Minibinder variants against a TetR family transcriptional regulator

Target, a TetR family transcriptional regulator: MARNVEFDETAAIQKAMEVFWEKGYHGTSLRDLTEAMKINSSSLYNTLGDKQELFVKCVNHYTEIRKNDLQAREKNSGSSLNTLKTYIDDAVSVIISGENSCMAIKTAFEAAVDDQRIKDILKADSDYAYQFIRNNIAKAMDAGEISKEEDPELLADYFISTWTGWHESFLLHQDPLKIKKMAAYFVKQLTK

Starting design, a 63-residue minibinder: GWEEIKAQVPSMDIGELNRGLMHVRQFLASGKLSPEERAQATDVKKAMIEELAKKQAEARAAQ

Here is the predicted structure of the unmutated complex.
Amino acid sequence: MARNVEFDETAAIQKAMEVFWEKGYHGTSLRDLTEAMKINSSSLYNTLGDKQELFVKCVNHYTEIRKNDLQAREKNSGSSLNTLKTYIDDAVSVIISGENSCMAIKTAFEAAVDDQRIKDILKADSDYAYQFIRNNIAKAMDAGEISKEEDPELLADYFISTWTGWHESFLLHQDPLKIKKMAAYFVKQLTK
Amino acid sequence: GWEEIKAQVPSMDIGELNRGLMHVRQFLASGKLSPEERAQATDVKKAMIEELAKKQAEARAAQ
């Protein structure tokens, strides 16, 4: 088997992110990483840094994927109101299915390592998501789909707070119908 | 292709479903998809979400 002496840094970071996502930061050994990434320890250290530096790159990679997802949603949803509705619907599906939610993942990342870089990356991710929501509300108002009397910043803050509550309600009660009803109520309020 | 992936979904465990969903979401986020490719990937995503919900509920009931 011919071995490629070059390696794709992005692909390696993707593999490392998958391992950290499954095992957690502290549960992941260097051997776990080198086996998944298919590189040796010297190559890892010289190119990507130690375990903590690699983890920071994985957190950054994760938030770039999320940013790209939000951009794709805007491009492919047809209207700003529909962008919001599909985003909300997907958020409900994530909560109900037990898929690793962005909220749970970000909480785990912040708790795993005391590193200002991780905090800054996750704050920037949260700020981007806030602006995505706020801007789509404002655009839907301009299109006459949401009342121009609404405050887009307040609605975005309200949505984010309510979304947090939906997640916590599901953790406590395991009631999918309740989550769907709360989301439907919020969507109804947007379009009054 | 996507039909083959969809056929495998019922046999995937929770870990495989979460990894699969991560990859499908990344594919959908790429911005390089035809409408048909997007529809196919979205269909697979929905199947994985449904199976994950099923397997998570089964795991909770067994505890």

The site is mostly helical and carries several acidic side chains. The binder's second helix runs past target residues Q14 to E22 and I65 to R73 and reaches D90 and the loop from G98 to N100. Its third helix lies along target N76, D90 to E99, and Q174. All structures and binding effects here are computed predictions, not experimental findings. Each round makes an edit to the current lead, the best design so far, and ranks the variant against it.

Round 1 is R25Y, in the binder's second helix. R25 forms salt bridges with target D90 and E99, close to the like charge of target R73. Given R25Y, the model expects greatly diminished binding. It finds no reliable pose, probably because a neutral ring cannot replace the charge pairing.

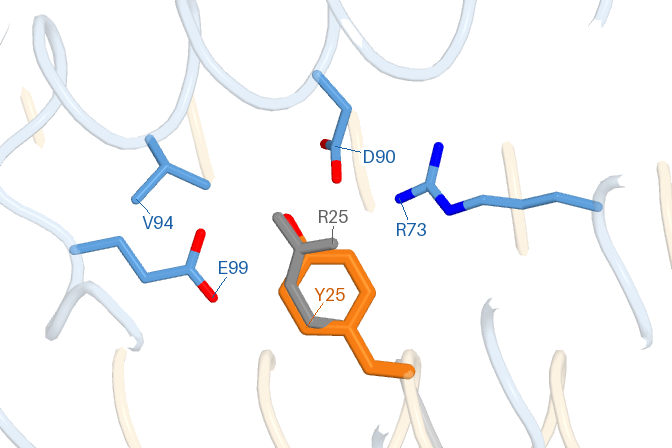
R25Y laid onto the earlier design's pose near target R73, D90 and E99, with the old side chain gray, the new one orange and target residues blue. The close-ups each come from a single predicted structure, whose polar contacts are dashed; the text follows the consensus of the predictions, so the two can differ.

Round 2 is N18F, in the same helix, where N18 hydrogen-bonds to the backbone of target N100. The prediction for N18F against this target is strongly unfavorable. The variant cannot be placed with confidence. Phenylalanine has no polar group to offer the loop backbone, which may explain the loss.

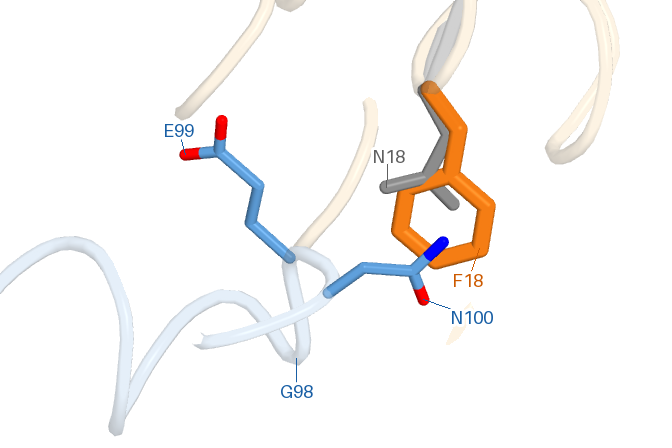
N18F laid onto the earlier pose, beside target G98, E99 and N100.

Round 3, N18Y, replaces the same partner of the target's N100 backbone. Following N18Y, the target is predicted to be bound far worse than by the current lead. Again no dependable pose emerges. Adding a hydroxyl does not rescue the ring, so this position seems to need a small polar side chain.

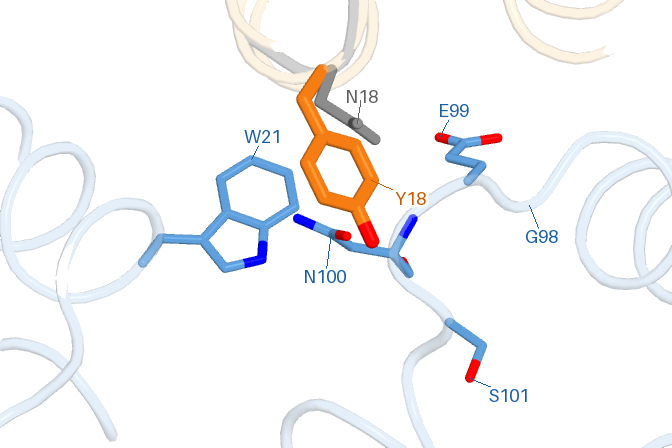
N18Y laid onto the earlier pose, with target W21 and G98 to S101.

Round 4 is R25K, at the arginine that bridges target D90 and E99. With lysine here, the model expects much weaker binding and settles on no clear pose. Positive charge alone is apparently not enough. Both lysine and tyrosine lack the broad guanidinium group that likely lets arginine engage these carboxylates together.

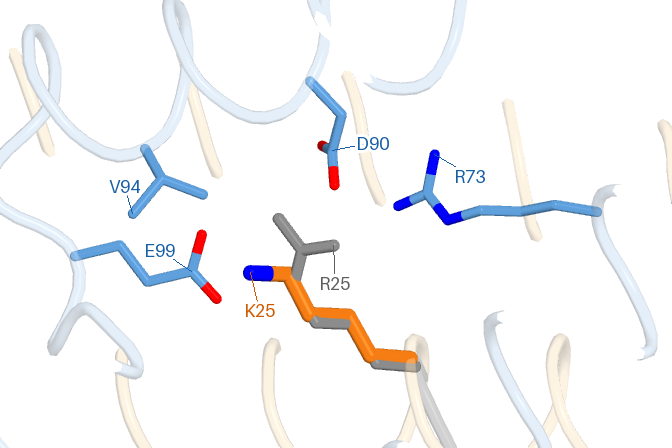
R25K laid onto the earlier pose, with target R73, D90 and E99.

Round 5 is Q56N, in the binder's third helix, where Q56 hydrogen-bonds to the backbone of target G98. The computed effect on binding is favorable. N56 bonds to the backbone of target S97 instead, and the shorter amide may make its bond with less flexibility to give up. Q56N is carried forward.

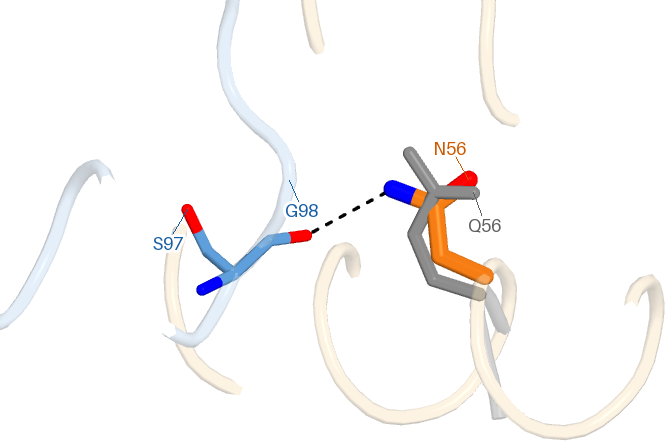
Q56N beside target S97 and G98.

Round 6 is A29L, in the second helix, where A29 sits against target N68 and D69. Following A29L, the target is expected to be held far less well than by the current lead. Leucine meets the same residues, but binder R38 loses its contact with target N76, and binder K45 its salt bridge to target D90. The added bulk probably props the interface open.

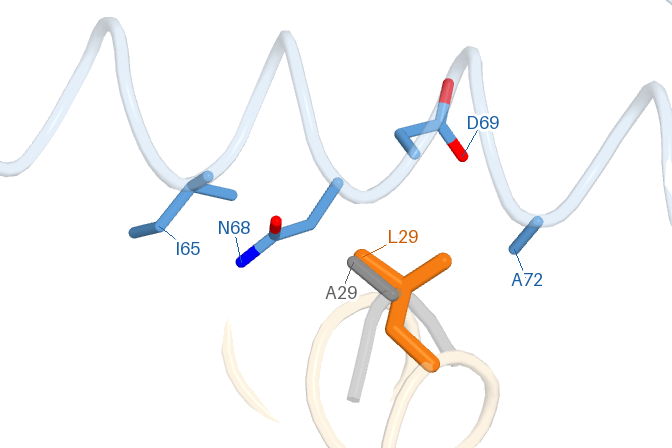
A29L with target I65, N68, D69 and A72.

Round 7 is R19K, also in the second helix. R19 pairs with target E22 in the starting design but rests against target E18 in the current lead. Given R19K, the model expects essentially unaltered binding. Lysine only grazes E18, suggesting that this contact contributes little. The lead keeps R19.

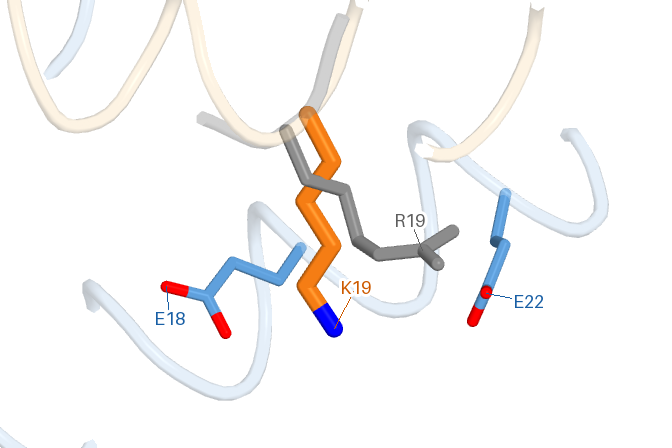
R19K near target E18 and E22.

Round 8 is I49Q, in the third helix, where I49 lies against target S93. The prediction for this edit is favorable. Q49 contacts target S97 and hydrogen-bonds to target E99, so an amide likely suits this polar patch better than a hydrocarbon does. I49Q joins Q56N in the current lead.

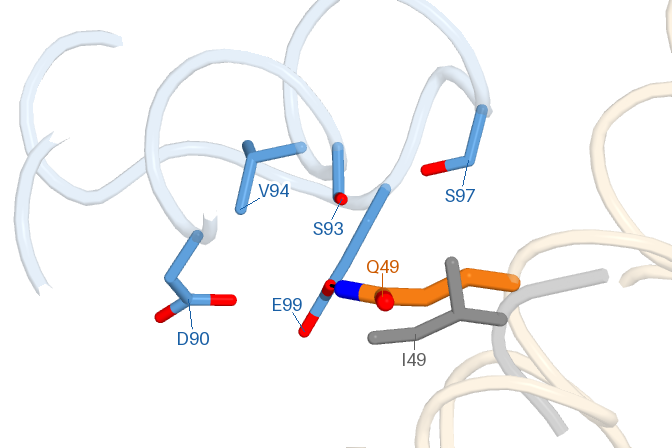
I49Q with target D90, S93, S97 and E99.

Round 9 is K45G, a turn earlier in that helix. K45 forms a salt bridge with target D90, near target R73. After K45G, predicted binding falls far below that of the current lead, with no trustworthy pose. Glycine removes the charge and may also loosen the helix, and this variant cannot separate those effects.

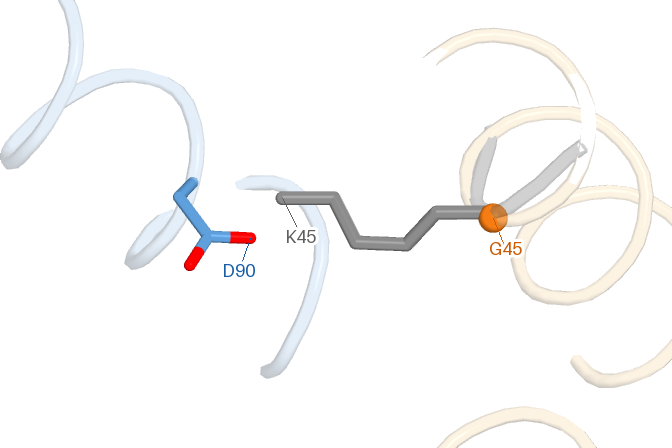
K45G laid onto the earlier pose, opposite target D90.

Round 10 is R38K, early in the third helix, where R38 leans on target N76. Given R38K, the model expects sharply diminished binding. Lysine still rests on N76, so the contacts do not explain the drop.

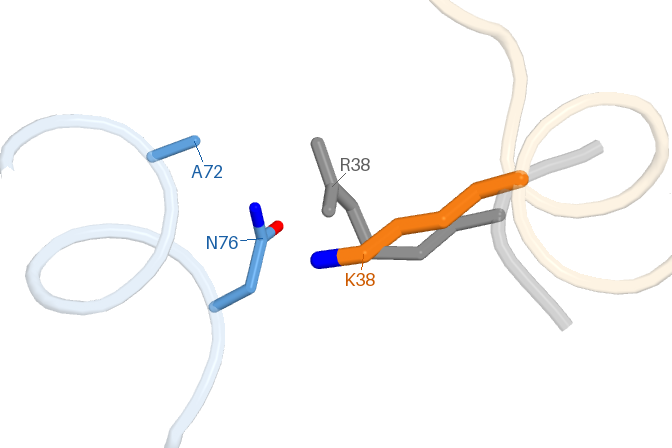
R38K beside target A72 and N76.

Round 11 is L21H, in the second helix, where L21 lies against target E99. The modelled effect is strongly unfavorable, and the binder's placement becomes uncertain. A flat, polar imidazole may fit poorly in the space leucine fills beside the target loop.

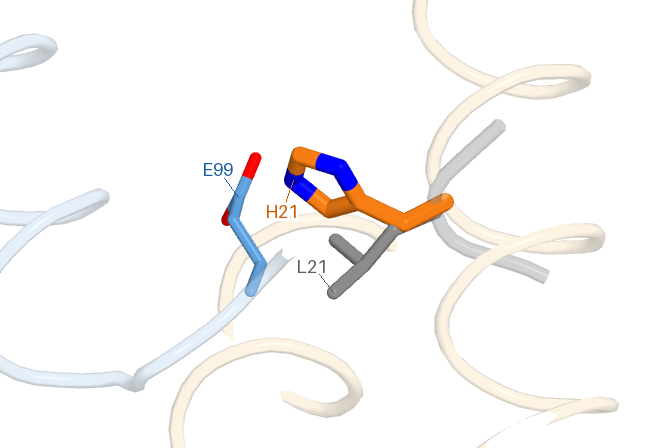
L21H next to target E99.

Round 12 is R38Y, again at the arginine touching target N76. Following R38Y, the target is predicted to be bound better than by the current lead. Tyrosine keeps that contact and also covers target A72, probably because its ring offers a broad face to the target helix. R38Y is carried forward with Q56N and I49Q.

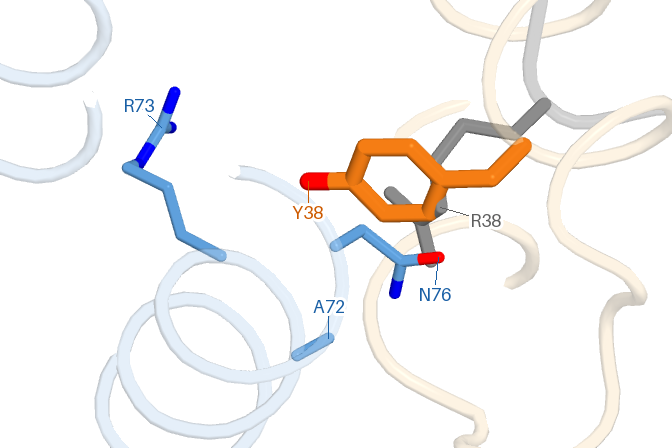
R38Y with target A72, R73 and N76.

Round 13 is A29Y, at the alanine facing target N68 and D69. With this edit, the model expects far poorer binding. Tyrosine adds contact with target I65 and a hydrogen bond to target D69, and binder Q26 settles against target Q14, but binder Y38 comes off target A72. As with leucine, a large side chain seems to disturb the neighboring fit by more than its own contacts repay.

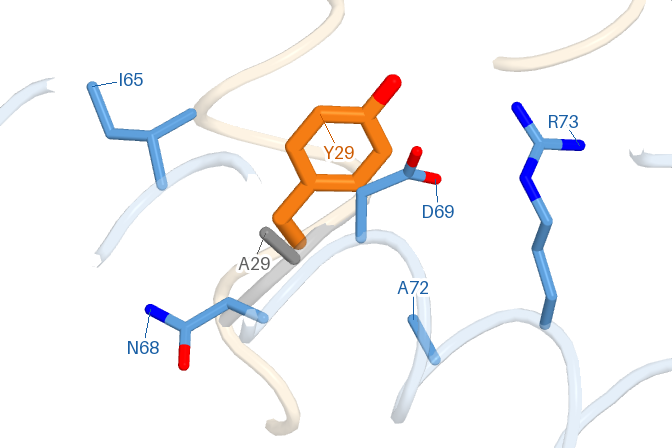
A29Y with target I65, N68, D69 and A72.

Round 14 is H23N, in the second helix, where H23 hydrogen-bonds to target E18. The prediction is no appreciable effect. Asparagine only brushes target Q14 and E18, while binder R19 comes to rest on E18. The hydrogen bond may be dispensable, or the R19 contact may offset its loss. The lead keeps H23.

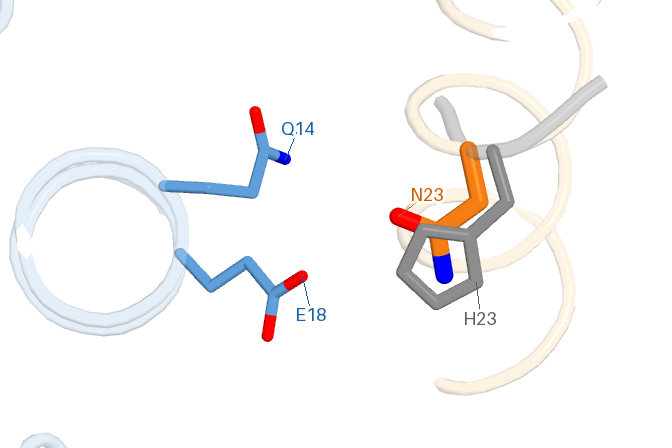
H23N near target Q14 and E18.

Round 15 is Y38V, replacing the ring that covers target A72 and N76. Following Y38V, the target is expected to be bound less well than by the current lead. Valine scarcely reaches N76 and is probably too short for this patch. Further along, binder Q49 gains contact with target S97, and binder A53 loses contact with target I96.

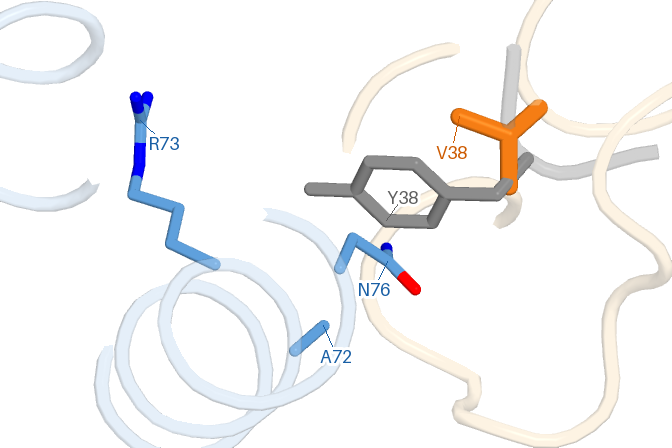
Y38V with target A72, R73 and N76.

Round 16 is Y38T, at the same tyrosine over target A72 and N76. Given Y38T, the model expects diminished binding. Threonine makes only glancing contact with N76, the shifts at binder Q49 and A53 recur, and binder M22 picks up target M17. Similar results for valine and threonine point to size and shape more than polarity.

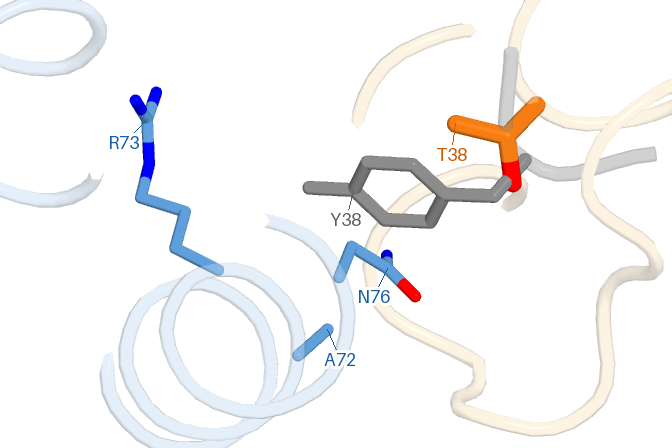
Y38T with target A72, R73 and N76.

Round 17 is Y38F, which takes the hydroxyl off the ring lying on target A72 and N76. The computed effect is about neutral. Phenylalanine keeps the same contacts, suggesting that the ring does the work. The lead keeps Y38.

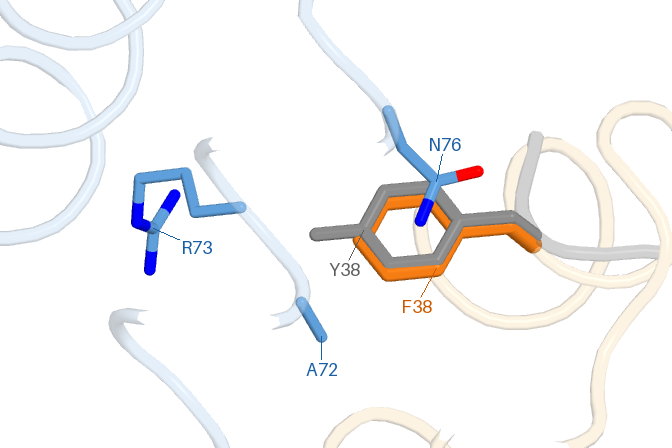
Y38F with target A72, R73 and N76.

Round 18 is K45R, at the lysine paired with target D90 near target R73. Following K45R, the target is predicted to be bound about as well as by the current lead. Arginine, still near R73, keeps the salt bridge and also lies against D90, while binder H23 adds packing with target E18. Either positive side chain appears to serve, and the lead keeps K45.

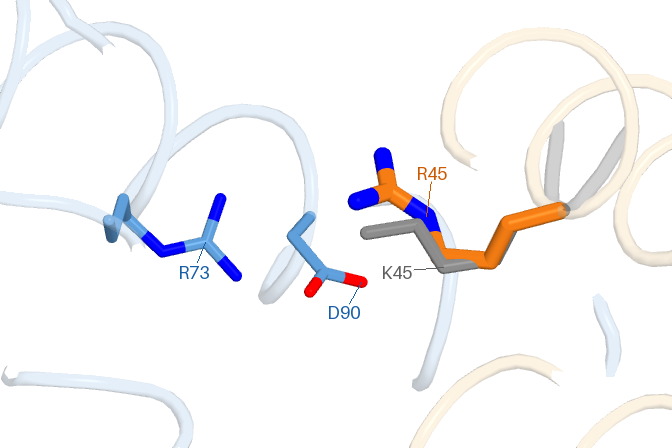
K45R with target R73 and D90.

The best design of the series carries R38Y, I49Q and Q56N. Its modelled interface is confident, and its predicted binding ranks far above that of the starting design.

Final sequence: GWEEIKAQVPSMDIGELNRGLMHVRQFLASGKLSPEEYAQATDVKKAMQEELAKKNAEARAAQ

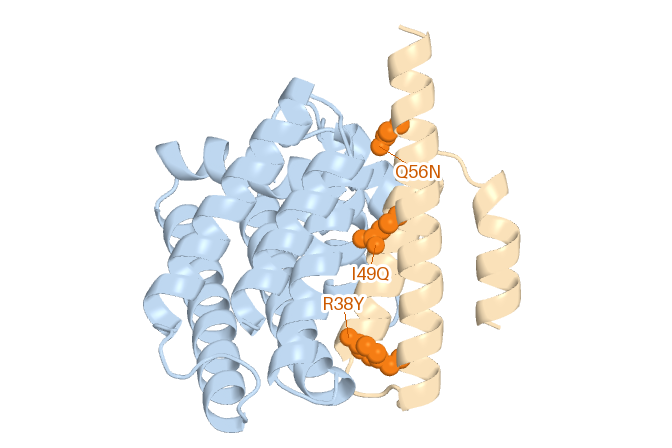
The whole final complex, with the target pale blue, the binder pale orange and the side chains that differ from the start as orange spheres.

The predictions favor a binder anchored on target D90, E99 and the adjoining loop. That means arginine at binder position 25 to span the acids, lysine or arginine at 45 to pair with D90, asparagine at 18 for the backbone of target N100, and leucine at 21 against E99. Nearby they favor amides: glutamine at 49, which hydrogen-bonds to target D90 and E99 in the final model, and asparagine at 56 for the backbone of target S97. Along the target helix from N68 to N76, they favor a small residue, alanine, at binder position 29 and an aromatic ring, tyrosine or phenylalanine, at 38.

Binder positions 19 and 23 tolerate the lysine and asparagine tried there. The predictions argue against aromatic rings at 18, histidine at 21, lysine or tyrosine at 25, bulk at 29, lysine or short branched side chains at 38, and glycine at 45.